The target is molybdenum cofactor biosynthesis protein B, from bacteria.

Target sequence: MFTVGILTISDKGSAGKREDASGLLLHQLVDQLPGKVTVYQVIPDEKEAIQNQLISFSDRWKVDLVLTTGGTGVSPRDVTPEATMQVLDRLIPGMGEIMRMEGYRKNPKAIISRGIAGVRKQTLIVNLPGSPRAVRENFEILLPALPHAIEKMKGDEEDCGIPPRNERV

Starting minibinder sequence: MEELREEFRRYSPFYSKNELMEVRYKDGTPLKDANGNPFKAEAAAVDKKGTVHVLFKDDDGTPIIVYYDESEVEEVK

The predicted pose of the binder on its target:
Amino acid sequence: MFTVGILTISDKGSAGKREDASGLLLHQLVDQLPGKVTVYQVIPDEKEAIQNQLISFSDRWKVDLVLTTGGTGVSPRDVTPEATMQVLDRLIPGMGEIMRMEGYRKNPKAIISRGIAGVRKQTLIVNLPGSPRAVRENFEILLPALPHAIEKMKGDEEDCGIPPRNERV
Amino acid sequence: MEELREEFRRYSPFYSKNELMEVRYKDGTPLKDANGNPFKAEAAAVDKKGTVHVLFKDDDGTPIIVYYDESEVEEVK
Repeated sequence: MFTVGILTISDKGSAGKREDASGLLLHQLVDQLPGKVTVYQVIPDEKEAIQNQLISFSDRWKVDLVLTTGGTGVSPRDVTPEATMQVLDRLIPGMGEIMRMEGYRKNPKAIISRGIAGVRKQTLIVNLPGSPRAVRENFEILLPALPHAIEKMKGDEEDCGIPPRNERV
Repeated sequence: MEELREEFRRYSPFYSKNELMEVRYKDGTPLKDANGNPFKAEAAAVDKKGTVHVLFKDDDGTPIIVYYDESEVEEVK
């Protein structure tokens, strides 16, 4: 059972001027993982605030997965990917790539979204777009890989006695 | 009290709004973060599914919701 933190980045949501429909949806979507939400927060589109709460979710609450929603577009206030990059130990470029590639098939505007994914310590961090529809679509795109990625991220243990074989050098 | 209830409504999307409480672990110890450090909850409430929503403010005053199953915590009387 993975622990999940949900971080909504929204100026209006943090001010109480908008319901967090995407964060609410994420609470439901996490049921498709062997996962449960343990921590949830809504913060403004401020780079330092985002960095601090990603660190808190990773280092203080030690969730296995952080799902962010919002701040991934091209407006001047959209800074979630830049804030996230600052706290990652390792980037996972393929997650951002597949979200854009598969998202493009359904909506050509998906390539404007700048979400990234990567690892901080033993926490997988994934940026999702702000709209509920895009949240669902991108979560579903990543879902087949999420459990395995979390397991590999957490496992520094030995293989079961069988060394990895890479036929593609 | 009303200010706390309003803040709880703002940051707890599944909360049913009339029964704020203080909670601790069933063994009687205070709630702790994943590093084992106690934290001081502002308030808690249980929803219809048996999930306990705990409102906490970090050192910057930023509200956070931490979730517990009702089997993990008890009301402080």

All structures and binding effects here are computed predictions, not measurements.

## Mutant 1

Binder Y67 hydrogen-bonds to target H27 and lies along target V37 to Y40; binder H53 makes no lasting contact. Is H53->Y + Y67->T deleterious to binding?

Prediction: Yes, deleterious, so the starting design remains the running best. T67 bonds to the target's backbone but loses the ring's packing and the bond to target H27, the likely cost. Y53 stays unengaged.

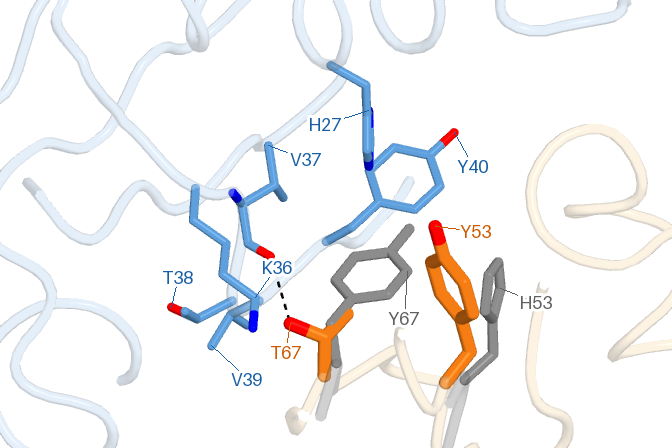
Y67->T and H53->Y, with old side chains gray, new ones orange, and target H27 and K36 to Y40 blue. The close-ups each come from a single predicted structure, whose polar contacts are dashed; only those that persist from model to model count as bonds in the text.

## Mutant 2

Binder R10 rests against target G16, while binder D33 touches target W61 and forms a salt bridge with target R60. What does R10->Q + D33->Q do to the interaction?

Prediction: It loosens it greatly. Both glutamines only graze the target, and binder A34 and N35 lose their bonds to its backbone. Although binder D59 now pairs with target R60, D33 may be needed to position its loop.

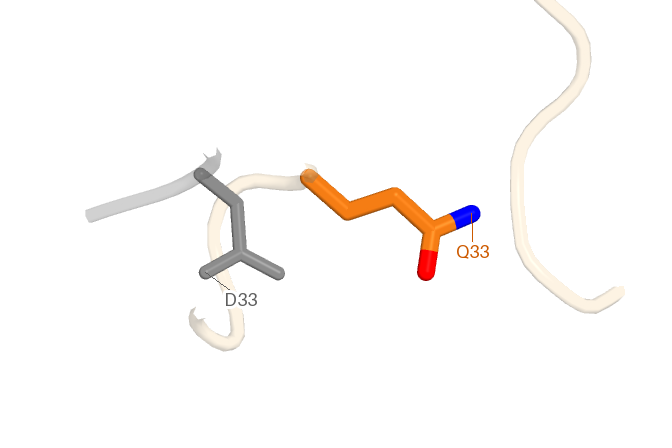
D33->Q, with the old binder overlaid on the new pose.

## Mutant 3

Binder A34 bonds backbone to backbone with target R60 and touches target W61 and K62; binder E42 has no regular partner. Should you worry that A34->G + E42->V might wreck binding?

Prediction: No, it seems to leave binding alone, and the running best stands. Some packing disappears, but G34 keeps the backbone bond, which perhaps matters more.

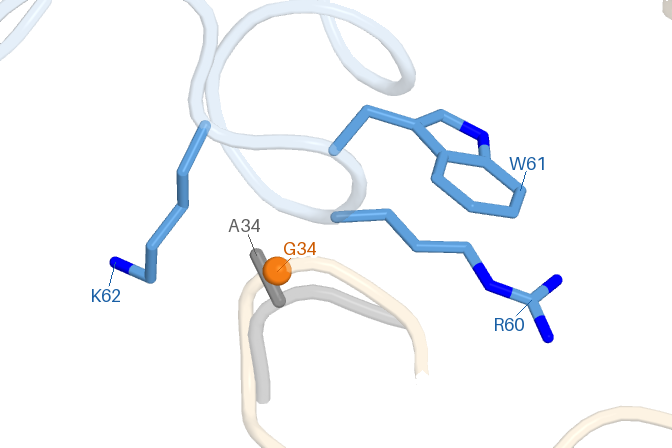
A34->G beside target R60, W61 and K62.

## Mutant 4

Binder D33 and F39 both lean on target W61, and D33 also pairs with target R60. Does D33->L + F39->S reduce binding?

Prediction: Yes, sharply. L33 still meets target W61, but S39 does not, and the salt bridge and neighboring bonds to the target's backbone vanish. Hydrophobic contact alone apparently cannot secure this loop.

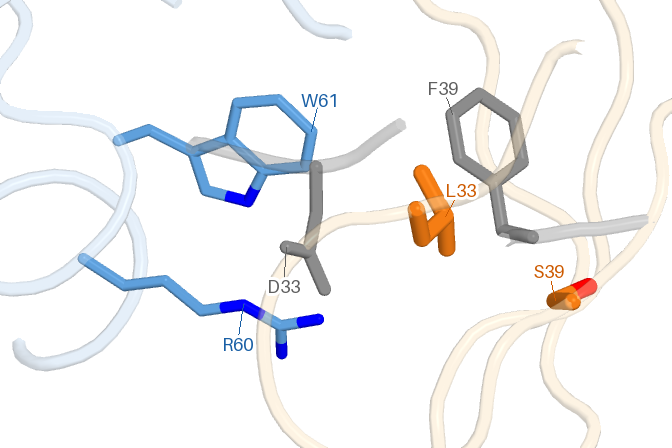
D33->L and F39->S near target R60 and W61, with the old binder overlaid on the new pose.

## Mutant 5

Binder V66 touches target W61, and binder Y67 spans target H27 and V37 to Y40. Is V66->E + Y67->G deleterious to binding?

Prediction: Yes, severely. The binder cannot be placed reliably, so there are no contacts to interpret. Removing a ring while putting charge into a hydrophobic contact plausibly undermines this strand.

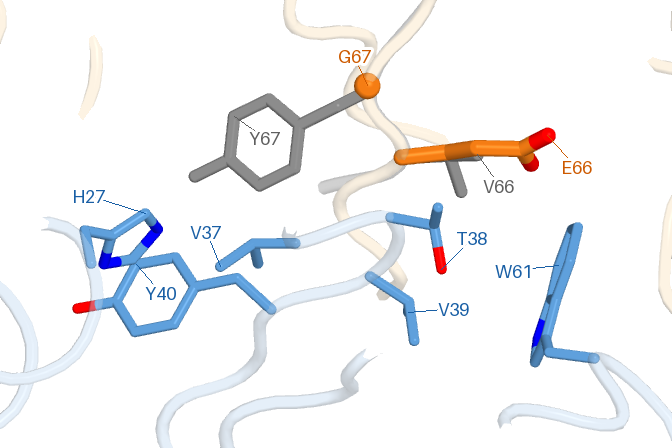
V66->E and Y67->G overlaid on the earlier pose, near target H27, V37 to Y40 and W61.

## Mutant 6

Binder P13 touches target Y40, binder F14 covers target L24 and H27, and binder Y67 reaches both target rings. What does P13->A + F14->S + Y67->H do to the interaction?

Prediction: It loosens it. A13 and S14 disengage, while H67 holds only target V37 and T38. The smaller side chains probably leave too much of this patch uncovered.

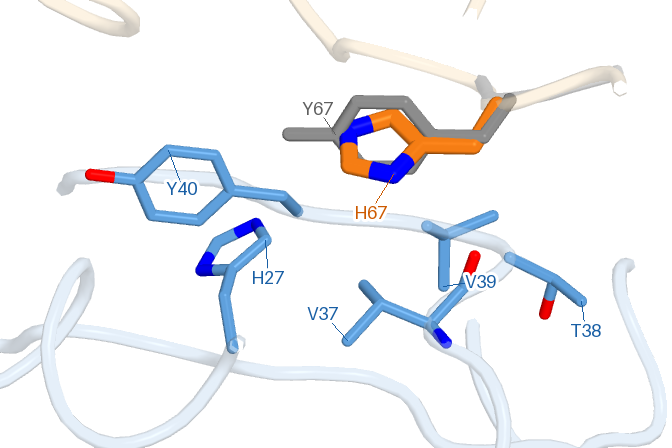
Y67->H beside target H27 and V37 to Y40.

## Mutant 7

Binder R10 meets target G16, binder N35 hydrogen-bonds to target D59 and K62, and binder F39 touches target W61. Might R10->K + N35->K + F39->M wreck binding?

Prediction: Yes, binding should worsen greatly. K10 preserves its contact, but K35 loses both bonds, and neither M39 nor binder F56 holds target W61. The damage likely centers on this patch.

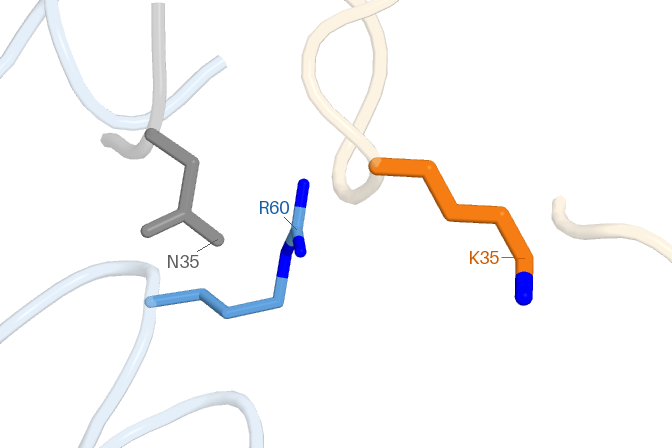
N35->K near target R60, with the old binder overlaid on the new pose.

## Mutant 8

Binder D33 pairs with target R60, while binder F39 and I64 touch target W61 and Q41, respectively. Does D33->N + F39->W + I64->M reduce binding?

Prediction: Yes, it reduces it. M64 additionally reaches target F57 and W61, but W39 disengages, and the loop loses its salt bridge and bonds to the target's backbone. Asparagine resembles aspartate in shape, suggesting that charge matters.

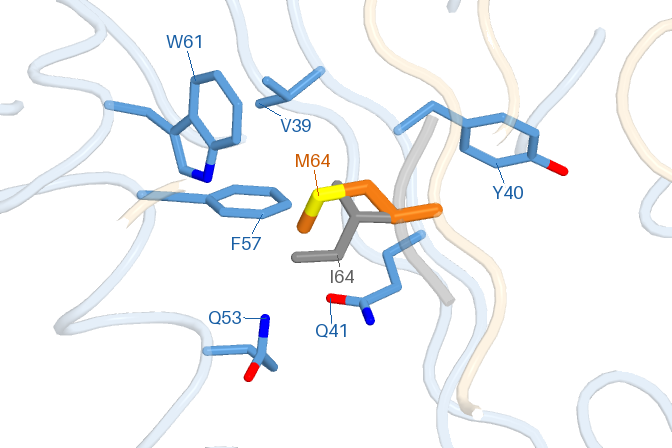
I64->M with target residues including Q41, F57 and W61.

## Mutant 9

Binder R10 touches target G16, binder D33 pairs with target R60, and binder I65 lies against target Y40. Is R10->W + D33->W + I65->Y deleterious to binding?

Prediction: Yes, strongly. Y65 preserves its contacts, but W10 disengages. W33 rests on target R60 and W61, yet bulk seems a poor substitute for the loop's lost polar bonds.

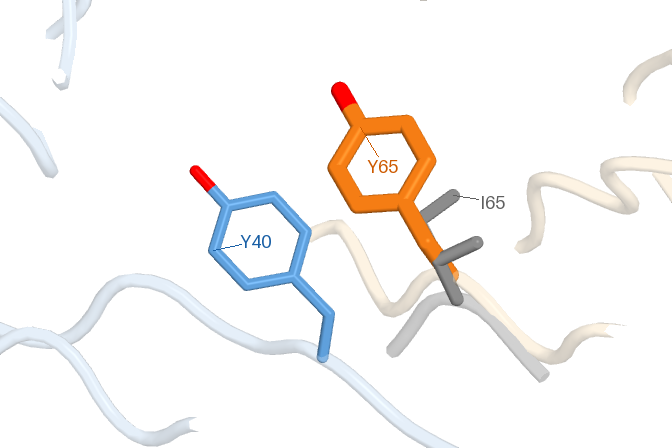
I65->Y beside target Y40.

## Mutant 10

Binder D58 hydrogen-bonds to target Q53, and binder I64 touches target Q41. What does D58->I + I64->V do to the interaction?

Prediction: It tightens it, and both swaps enter the running best. V64 keeps its contact, while I58 merely brushes target Q41 and Q53. These contacts do not explain the gain.

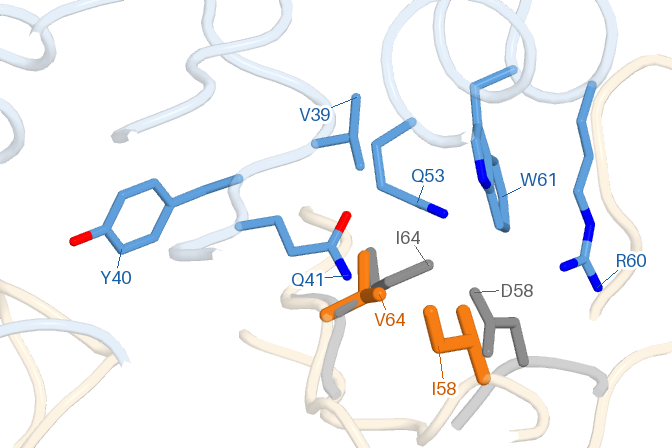
D58->I and I64->V with target residues including Q41 and Q53.

## Mutant 11

Binder P13 now nestles among target L24, H27 and Y40; binder V66 touches target W61. Should you worry about P13->L + V66->S?

Prediction: Yes, binding is expected to worsen greatly. L13 loses target H27, and although S66 still meets target W61, binder D33 no longer does. Proline's rigidity, valine's hydrophobicity or both may support the fit.

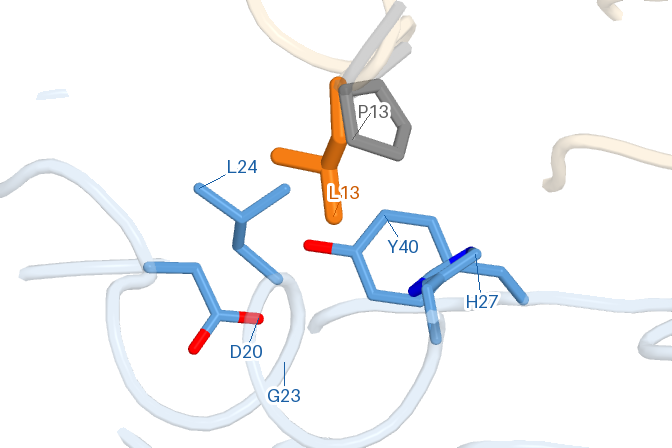
P13->L with target residues including L24, H27 and Y40.

## Mutant 12

Binder Y11 hydrogen-bonds to the backbone of target S14, while binder D33 and N35 bond to target D59, R60 and K62 between them. Does Y11->F + D33->T + N35->K reduce binding?

Prediction: Yes, steeply. F11 still touches target V42 but lacks the bonding hydroxyl, and T33 cannot form a salt bridge. K35 trades its bonds for a backbone bond to target R60, apparently too little compensation.

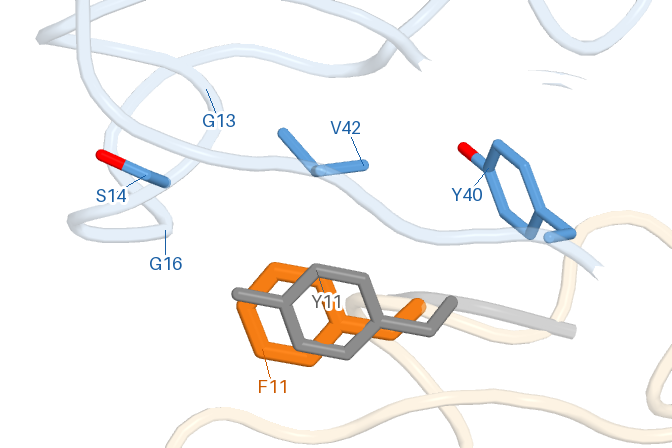
Y11->F with target residues including S14 and V42.

## Mutant 13

Binder A34 and F56 both contact target R60 and W61; binder H53 has no lasting partner. Is A34->G + H53->N + F56->H deleterious to binding?

Prediction: No, it is advantageous, and all three swaps join the running best. G34 keeps its backbone bond and N53 stays unengaged. H56 retains ring packing and adds a hydrogen bond to target R60, a plausible contribution that is not tested alone.

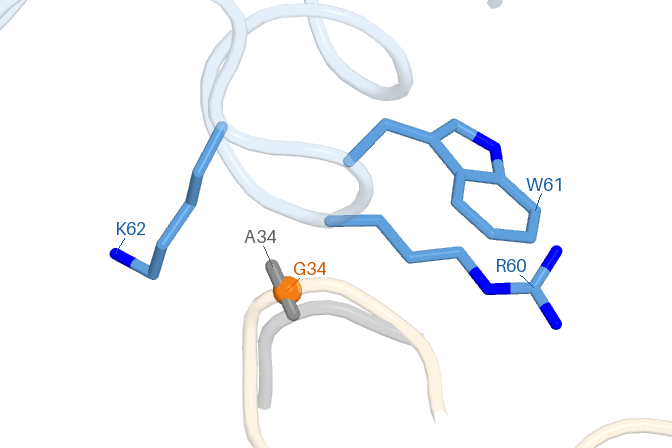
A34->G beside target R60, W61 and K62.

## Mutant 14

Binder P13 sits among target L24, H27 and Y40, and binder I65 also lies against that tyrosine. What does P13->R + I65->T do to the interaction?

Prediction: It loosens it. T65 preserves its contacts, but R13 reaches only target H27, which binder F14 now misses. A long, charged side chain probably fits here less well than compact proline.

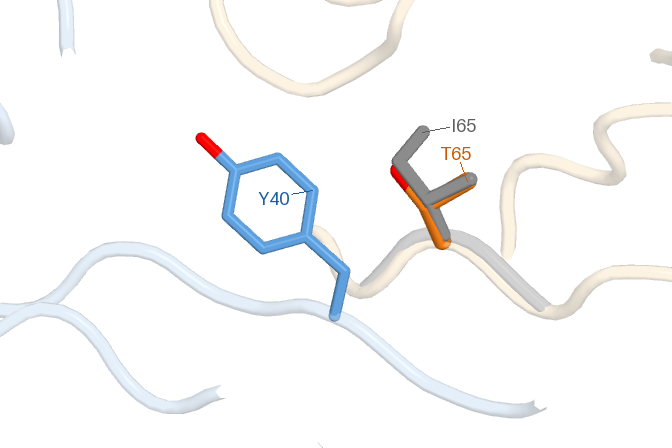
I65->T beside target Y40.

## Mutant 15

Binder A45 is unengaged, binder K49 grazes target D31, and binder I58 skims target Q41, Q53 and R60. Might A45->P + K49->R + I58->D wreck binding?

Prediction: Yes, binding should worsen greatly. R49 and D58 gain salt bridges to target D31 and R60, respectively, yet binder R10 and Y11 lose their contacts. Proline may distort its strand, or the new pairings may shift the binder.

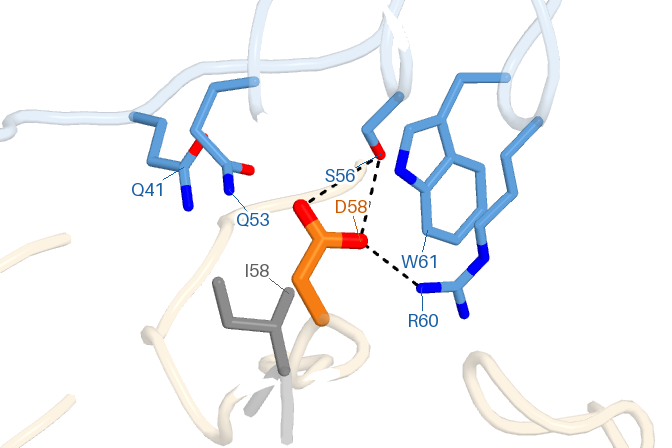
I58->D with target residues including S56 and R60.

## Mutant 16

Binder Y11 bonds to target S14, while binder H56 bonds to target R60 and touches target W61. Does Y11->E + H56->D reduce binding?

Prediction: Yes, heavily. E11 only brushes target Y40, and D56 exchanges ring packing for a salt bridge with target R60. Charge pairing apparently cannot replace what the two rings supply.

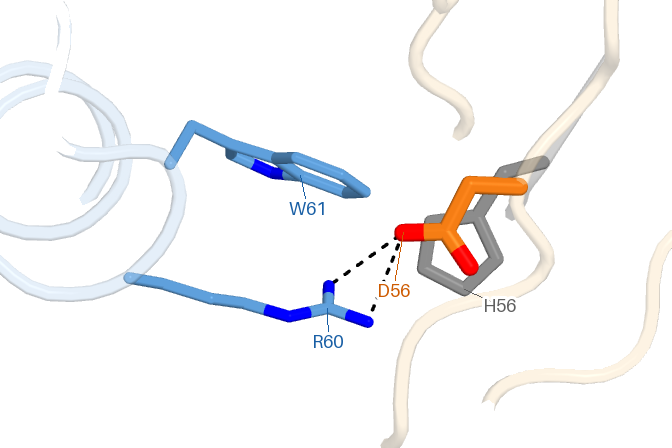
H56->D beside target R60 and W61.

## What the target wants

The overall best is mutant 13, predicted to bind far better than the start. It carries A34->G + H53->N + F56->H + D58->I + I64->V.

Final sequence: MEELREEFRRYSPFYSKNELMEVRYKDGTPLKDGNGNPFKAEAAAVDKKGTVNVLHKIDDGTPVIVYYDESEVEEVK

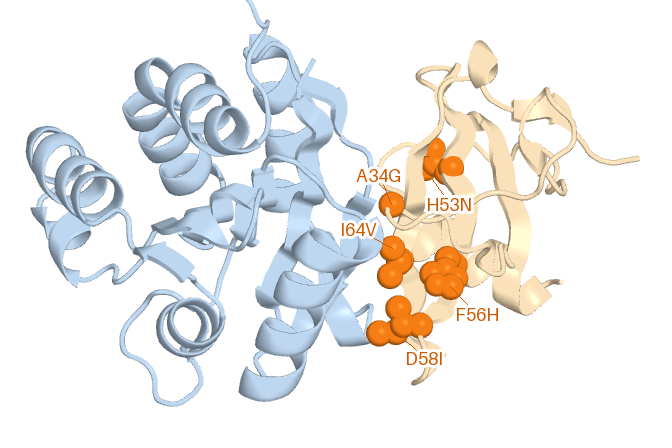
The final complex, with the target pale blue, the binder pale orange and changed side chains as orange spheres.

Because the swaps come in groups, preferences at single positions are inferences. The predictions favor a binder strand whose positions 65 and 67 pair with the backbone of target Y40 and T38, with tyrosine at 67 for broad packing and hydrophobic residues at 64 and 66. They also favor compact P13 and aromatic F14 against target L24 and H27, and binder Y11's hydroxyl toward target S14.

Around target R60 and W61, the favored binder has negatively charged D33, a small residue at 34, hydrogen-bonding N35, aromatic F39 and a ring at 56, where histidine both packs and bonds.

The predictions disfavor replacing binder D33, shrinking the contacting rings, and gaining salt bridges at the expense of existing packing and hydrogen bonds.